# Substitutions in a minibinder against ribonuclease VapC

Target, ribonuclease VapC from Mesorhizobium: MLVLDASILVKLFRDEPDSPLAKAAVIHCAERRIAHLAPGLALYEVLSVALHYGVPFDIPVRLIAALKKTGFRFIEPNAEDLNKAEAIATTKTSAHGFPALADSIYHAMAIVRNGTFLTADKRHFDRTRTFGGVQLLAEWRPD

Starting 69-residue minibinder: RRRMLRELESFDKEFEKFARRFERKKRDDDDDDDDDDDDDGSSNERAIGFLEAFREILRELIRRLRERQ

Folding the sequences together gives this model.
């Protein structure tokens, strides 16, 4: 199963250089019936992007409804997820700073469910790769 | 049986219809060709872009699901 962050969801709705990989990942999950999910927090981040581009919210809302028909689901973090997210978010790395809370929640949900957090955020990956359960979009391959 | 294919086809048709809403008013009607929708042109282009980017996913899934039928 995959946990998608908002940057991955945005790549499904905008043509960015790595959007073909994001689309391939979702198509693979839908075809192979692999669960792919995000917390509702990701919706608000997608709406923020739509706002920046002047796209009415009706558009991303409808696109997400269609995405749900591929097997995508919004799942909220439970207490176990949040405890793991705290452990991730409070890890001091050799790089300066701490992982962002939102990314730590996405990552934790993947770890708790023995899945993979798919992200394009190389800084989060580098800071947290020792926890496992995270994969860079650029390195995604069908299994 | 394969409900996903029917649902994806329905959404693809809905998105095509929805994209027409962001083109000029009554596209293809010729008596108003001059039209002044340009004041929203950039936002409309981005909205159409979002729809078309996602439709690539739908079309590829539809193609794959049809091949397995």
């Amino acid at each position: 199963m995959l946990v998608l962050d908002a940057s991955i969801l945005v790549k499904l709705f905008r043509d960015e250089p790595d959007s073909p990989l994001a689309k391939a990942a979702v198509i693979h999950c839908a075809e192979r019936r692999i669960a792919h999910l995000a917390p509702g927090l990701a919706l608000y981040e997608v709406l923020s992007v739509a706002l920046h581009y002047g796209v009415p919210f009706d558009i991303p809302v409808r696109l997400i409804a269609a995405l749900k028909k591929t097997g995508f689901r919004f799942i909220e973090p439970n207490a176990e997820d949040l405890n793991k997210a705290e452990a991730i978010a409070t890890t001091k790395t050799s790089a300066h700073g701490f992982p962002a809370l939102a990314d730590s929640i996405y990552h934790a949900m993947a770890i708790v469910r023995n899945g993979t957090f798919l992200t394009a955020d190389k800084r989060h990956f580098d800071r947290t790769r020792t926890f496992g359960g995270v994969q860079l979009l650029a390195e995604w391959r069908p299994d | 049986r394969r409900r996903m294919l029917r649902e994806l086809e329905s959404f693809d048709k809905e998105f095509e219809k929805f994209a027409r809403r962001f083109e000029r008013k009554k596209r293809d009607d010729d008596d108003d060709d001059d039209d002044d929708d340009d004041d929203d042109g950039s936002s409309n282009e981005r909205a159409i872009g979002f729809l078309e980017a996602f439709r690539e996913i739908l079309r590829e899934l539809i193609r794959r699901l049809r091949e397995r039928q």

All structures and binding outcomes described here come from computation, not experiment.

1. The first variant combines Phe15Tyr, Gly41Glu and Phe50Met. In the starting binder, Phe15 on helix 1 lies against target Arg62, Leu63 and Ala66, Phe50 on helix 2 meets target Phe13, Arg14, Val55 and Ile59, and loop residue Gly41 has no lasting contact. The predicted verdict is a greatly impaired binder. No reliable binding mode emerges, and the loss cannot be assigned to one substitution.

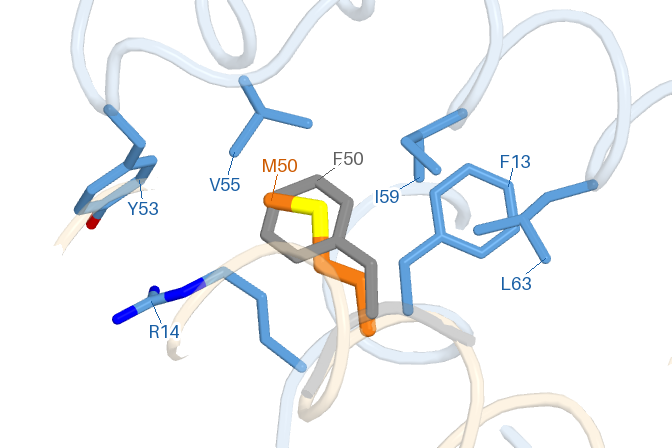
Binder Phe50Met, with the old side chain gray, the new one orange, and target residues including Phe13, Val55 and Ile59 blue. Each close-up shows one of several predicted models, with close polar atoms joined by dashes; the text goes by what most predictions agree on, which may be fewer bonds.

2. Phe50Arg alone replaces the binder ring lying against target Phe13, Arg14, Val55 and Ile59. When it is introduced, the modelled complex is much weaker. The variant cannot be placed with confidence, plausibly because a positive charge suits neither the hydrophobic patch nor the target's Arg14.

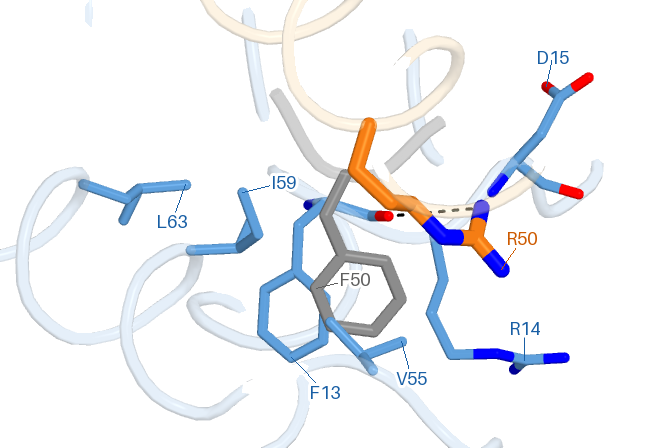
Binder Phe50Arg near target Phe13, Arg14, Val55 and Ile59.

3. Glu7Asp, Ala53Arg and Phe54Leu come together. Binder Glu7 forms a salt bridge with target Lys69, Ala53 touches target Phe13, Arg14 and Lys23, and Phe54 rests on target Phe13, Leu63, Ala66 and Leu67. This variant is predicted to bind far less avidly than the starting design. No dependable complex results; crowding by arginine at position 53 is one possible cause.

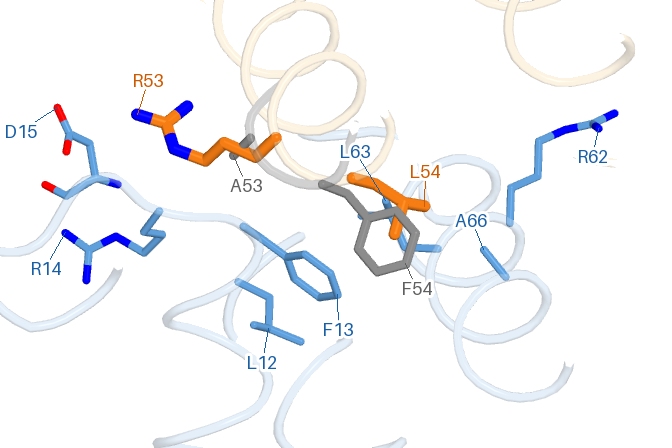
Binder Ala53Arg and Phe54Leu near target Phe13, Arg14, Leu63 and Ala66.

4. Arg64Glu reverses the charge of a binder helix 2 residue that lies on target Ile27 and pairs with target Glu31. The computed effect is a large impairment. The binding mode becomes uncertain, probably because repulsion between carboxylates replaces the salt bridge.

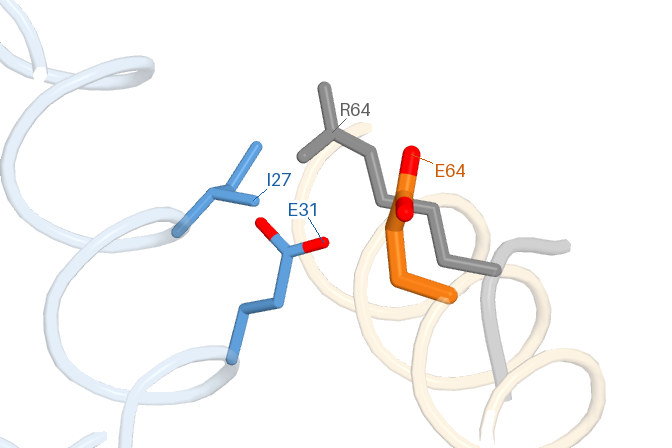
Binder Arg64Glu beside target Ile27 and Glu31.

5. Phe11Tyr adds a hydroxyl to a binder helix 1 ring that contacts target Ala65, Ala66 and Lys69. The prediction is a greatly improved binder, which becomes the parent sequence, the best design so far and the basis for further substitutions. Tyr11 touches the same residues, so the contacts do not explain the gain. A polar ring tip may suit a site bordered by lysine.

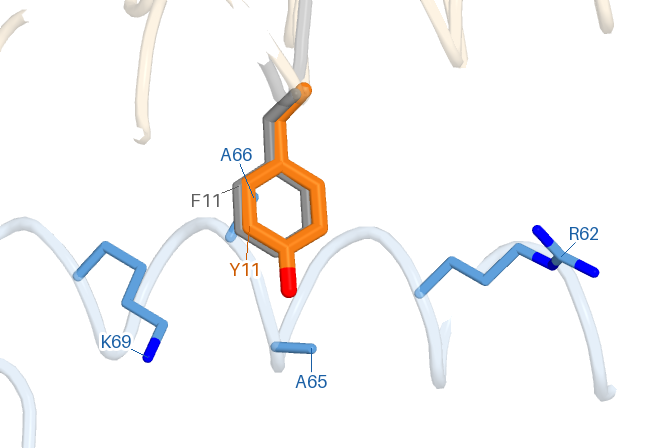
Binder Phe11Tyr with target Arg62, Ala65, Ala66 and Lys69.

6. Arg1Met, Ala53Asn and Arg68Gln are made together. Binder Arg1 sits near the like-charged target Arg33, and binder Arg68 grazes target Glu31. Binder Ala53 touches target Phe13 and Arg14, with its backbone hydrogen-bonded to target Lys23. With these substitutions the modelled complex is tighter, and all three are carried forward. Asn53 keeps the backbone bond, adds a hydrogen bond to the backbone of target Phe13, and leans on target Asp15 in place of Arg14. Gln68 hydrogen-bonds to target Glu31, while Met1 only brushes target Arg33. New polar bonds and reduced repulsion may both contribute, but no substitution is isolated.

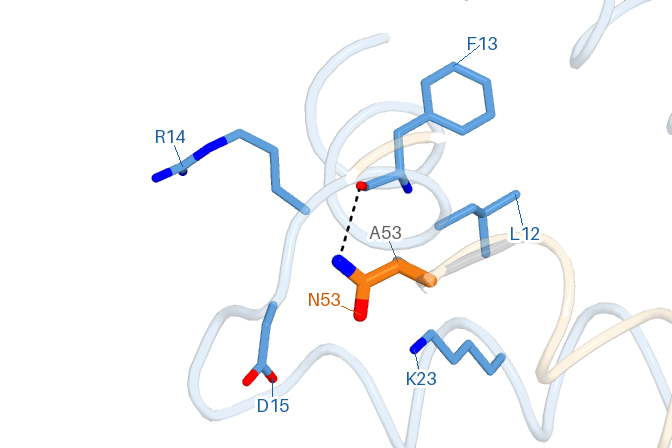
Binder Ala53Asn among target Phe13, Arg14, Asp15 and Lys23.

7. Tyr11Met puts a flexible chain in place of the binder ring spanning target Ala65, Ala66 and Lys69. The variant is expected to bind less avidly than the parent sequence, so tyrosine stays. Met11 reaches target Ala66 and Lys69 but not Ala65. Lost coverage may matter, although the earlier comparison with phenylalanine suggests that the hydroxyl also counts.

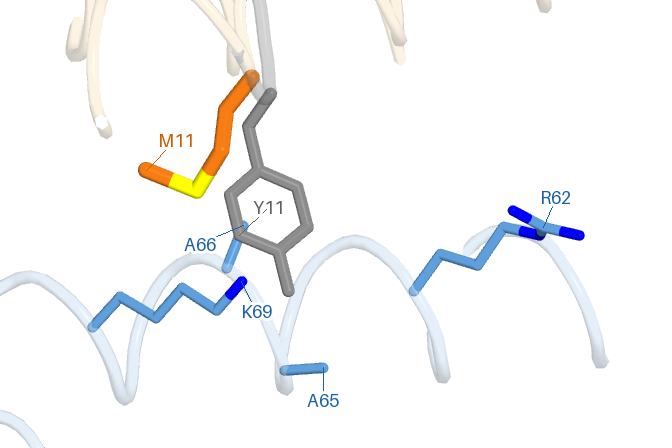
Binder Tyr11Met facing target Ala65, Ala66 and Lys69.

8. This variant carries Leu8Glu, Phe15Arg and Arg64Gly. Binder Leu8 skims target Ala66, Lys69 and Thr70, Phe15 covers target Arg62, Leu63 and Ala66, and Arg64 engages target Ile27 and Glu31. A large impairment is predicted, and the variant is dropped. No trustworthy placement is found. Repulsion from target Arg62, the missing salt bridge and a helix loosened by glycine are all possible causes.

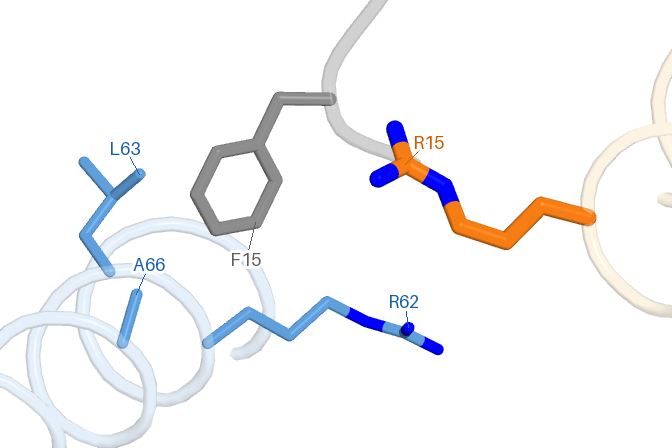
Binder Phe15Arg, overlaid on the earlier design's pose, near target Arg62, Leu63 and Ala66.

9. Phe15Trp enlarges the binder ring seated on target Arg62, Leu63 and Ala66. The computed verdict is a greatly impaired binder, and phenylalanine is retained. Trp15 holds only target Leu63, binder Tyr11 loses target Ala65, and binder Glu14 loses its salt bridge to target Arg62. The indole seems too bulky to fit without disturbing its helix 1 neighbours.

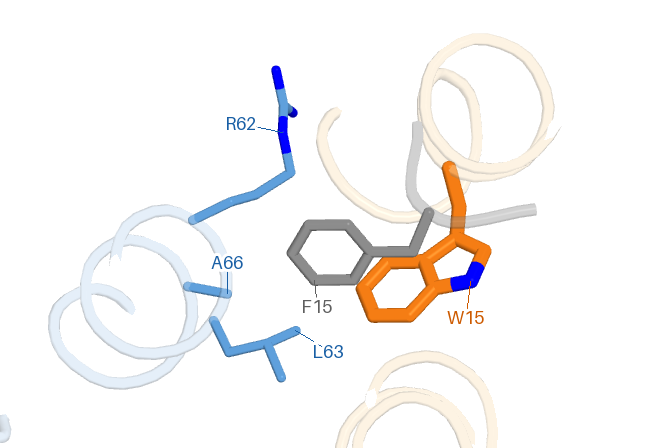
Binder Phe15Trp with target Arg62, Leu63 and Ala66.

10. Glu56Pro replaces the binder helix 2 residue that forms a salt bridge with target Lys23. When it is introduced, the predicted complex is much weaker, and the parent sequence stands. Pro56 has no persistent target contact, although binder Asn53 now touches target Arg14. Proline probably costs both the charge pair and regular helical geometry, since it lacks a backbone amide hydrogen.

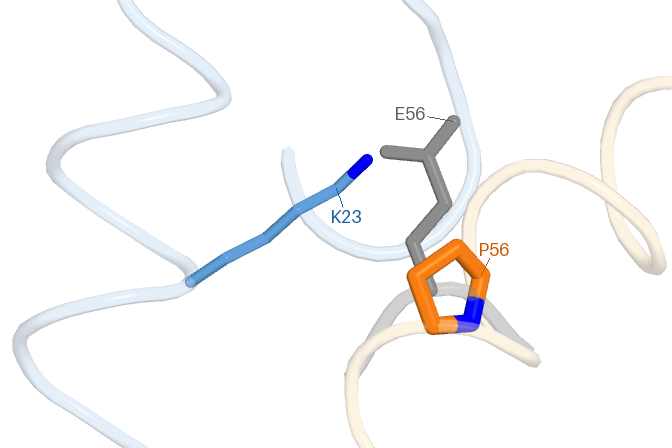
Binder Glu56Pro beside target Lys23.

11. Arg46Ile, Phe50Leu and Leu61Ala all fall on binder helix 2. Arg46 lies along target Tyr53 and hydrogen-bonds to its backbone, Phe50 meets target Phe13, Arg14, Val55 and Ile59, and Leu61 touches target Ala30. The variant is expected to bind far less avidly than the parent sequence and is not kept. Its placement is unresolved. Smaller side chains may leave too little packing surface, though their separate effects are unknown.

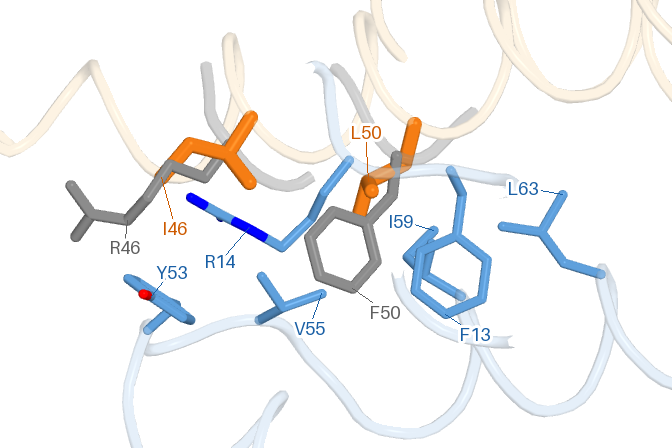
Binder Phe50Leu and Arg46Ile near target Phe13, Tyr53, Val55 and Ile59.

12. Phe18His and Phe54Val alter both binder helices. Phe18 rests against target Arg62, and Phe54 against target Phe13, Leu63, Ala66 and Leu67. The computed effect is a probable improvement, and both enter the parent sequence. His18 contacts target Pro56 and Ile59 and hydrogen-bonds to target Asp58, while Val54 meets target Phe13, Ile59 and Leu63. Along helix 1, binder Met4, Leu8 and Tyr11 gain packing against target Lys69, Ala66 and Arg62, respectively. Binder Glu14 loses its salt bridge, and Phe15 leaves target Leu63 and Ala66. The new hydrogen bond or a reseating of the helices could explain the gain, but neither substitution can be credited alone.

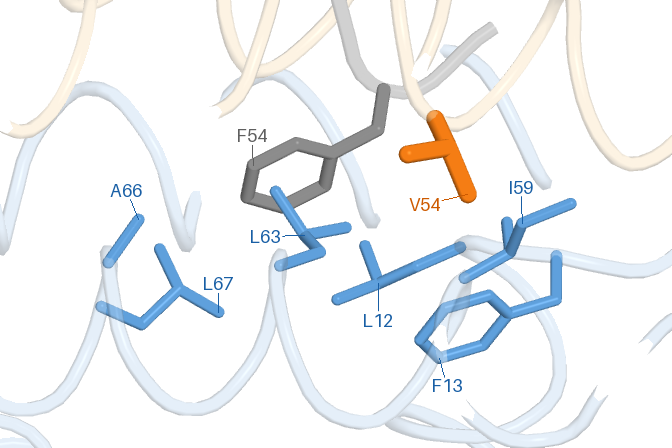
Binder Phe54Val among target Phe13, Ile59, Leu63, Ala66 and Leu67.

13. Asn44Val, Leu51Ile and Ile57Phe change binder helix 2. Asn44 has no stable target contact, Leu51 touches target Ile59, and Ile57 sits among target Leu12, Lys23, Ile27 and Leu63. The prediction is an impaired binder, leaving the parent sequence unchanged. Val44 and Ile51 behave like their predecessors, while Phe57 additionally reaches target Val26 and Leu67. Some contacts appear elsewhere, but binder Tyr11 and Glu14 lose target Arg62, and His18 loses target Pro56, suggesting an unfavorable shift of helix 1.

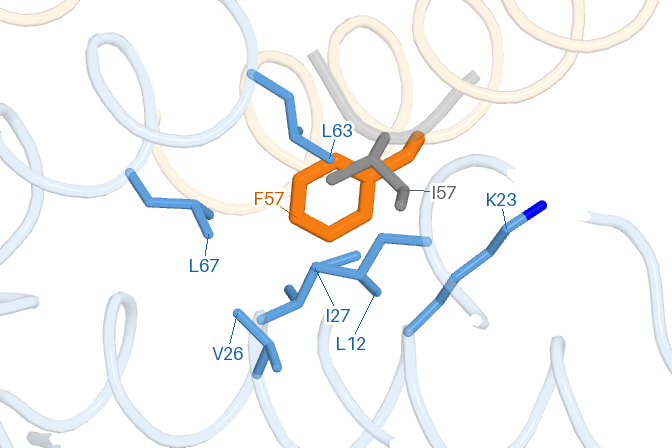
Binder Ile57Phe in the combined variant, near target Leu12, Val26, Ile27 and Leu67.

14. Phe50Met is now made alone, where the binder ring is surrounded by target Phe13, Val49, Ala50, Tyr53, Val55, Ile59 and Pro60. With methionine the modelled complex is much weaker, so phenylalanine stays. No reliable arrangement is found. Hydrophobicity alone appears insufficient, and the pocket may need a broad, rigid ring.

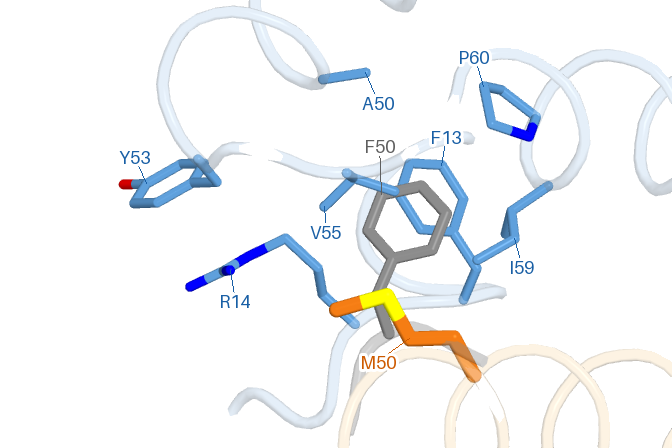
Binder Phe50Met among target Phe13, Tyr53, Val55, Ile59 and Pro60.

15. Gly49Ser adds a small polar side chain at a binder helix 2 position with no regular target contact. The variant is predicted to bind about as well as the parent sequence and is not adopted. Ser49 hydrogen-bonds to target Asp15, perhaps merely replacing bonds otherwise made with water.

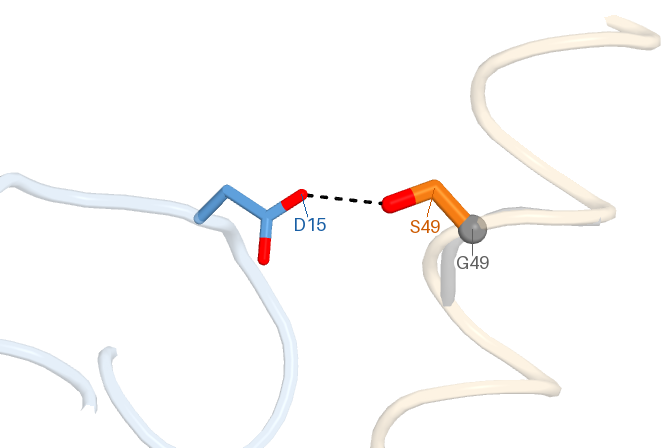
Binder Gly49Ser beside target Asp15.

16. Ile57Phe alone enlarges the binder side chain lodged among target Leu12, Lys23, Ile27 and Leu63. The computed effect is a probable impairment, and isoleucine is retained. Phe57 again adds target Val26 and Leu67, and binder Tyr11 and His18 gain hydrogen bonds to target Arg62. However, binder Met4 and Leu8 lose packing against target Lys69 and Ala66, respectively, and binder Glu7 loses its salt bridge. As in variant 13, extra bulk here may unsettle helix 1.

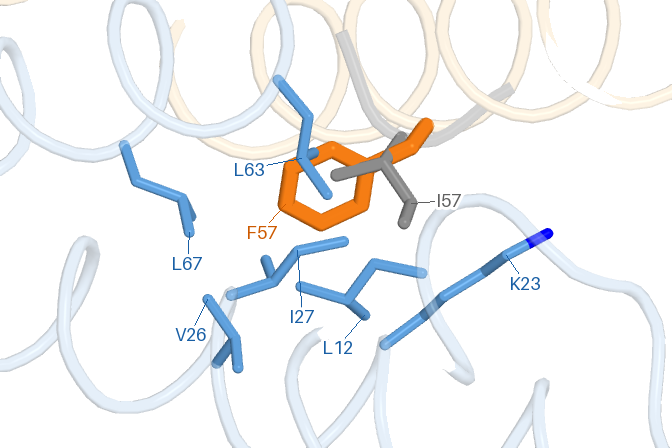
Binder Ile57Phe alone, near target Leu12, Lys23, Val26, Ile27, Leu63 and Leu67.

The best design is variant 12, which is predicted to bind far better than the start. It carries Arg1Met, Phe11Tyr, Phe18His, Ala53Asn, Phe54Val and Arg68Gln.

Final sequence: MRRMLRELESYDKEFEKHARRFERKKRDDDDDDDDDDDDDGSSNERAIGFLENVREILRELIRRLREQQ

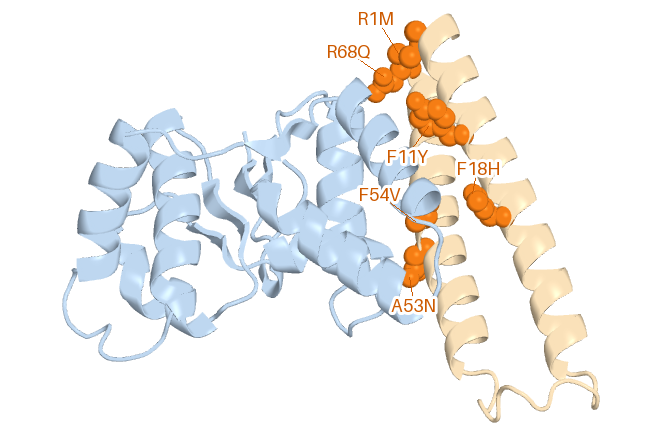
The whole final complex, with the target pale blue, the binder pale orange and side chains that differ from the start as orange spheres.

Against VapC, the predictions favor two helices covering the hydrophobic surface around target Phe13, Ile59, Leu63 and Ala66. Single substitutions support phenylalanine at binder positions 50 and 15, tyrosine at 11 and isoleucine at 57. They also support acidic Glu56 opposite target Lys23 and basic Arg64 opposite target Glu31. Compact Val54 and hydrogen-bonding His18, Asn53 and Gln68 belong to the favored binder, though their support comes only from combined substitutions.

The predictions disfavor losing the ring at binder position 50, adding bulk at 15 or 57, placing proline at 56 and reversing the charge at 64. An added local contact need not improve predicted binding, especially when contacts on the other helix are lost.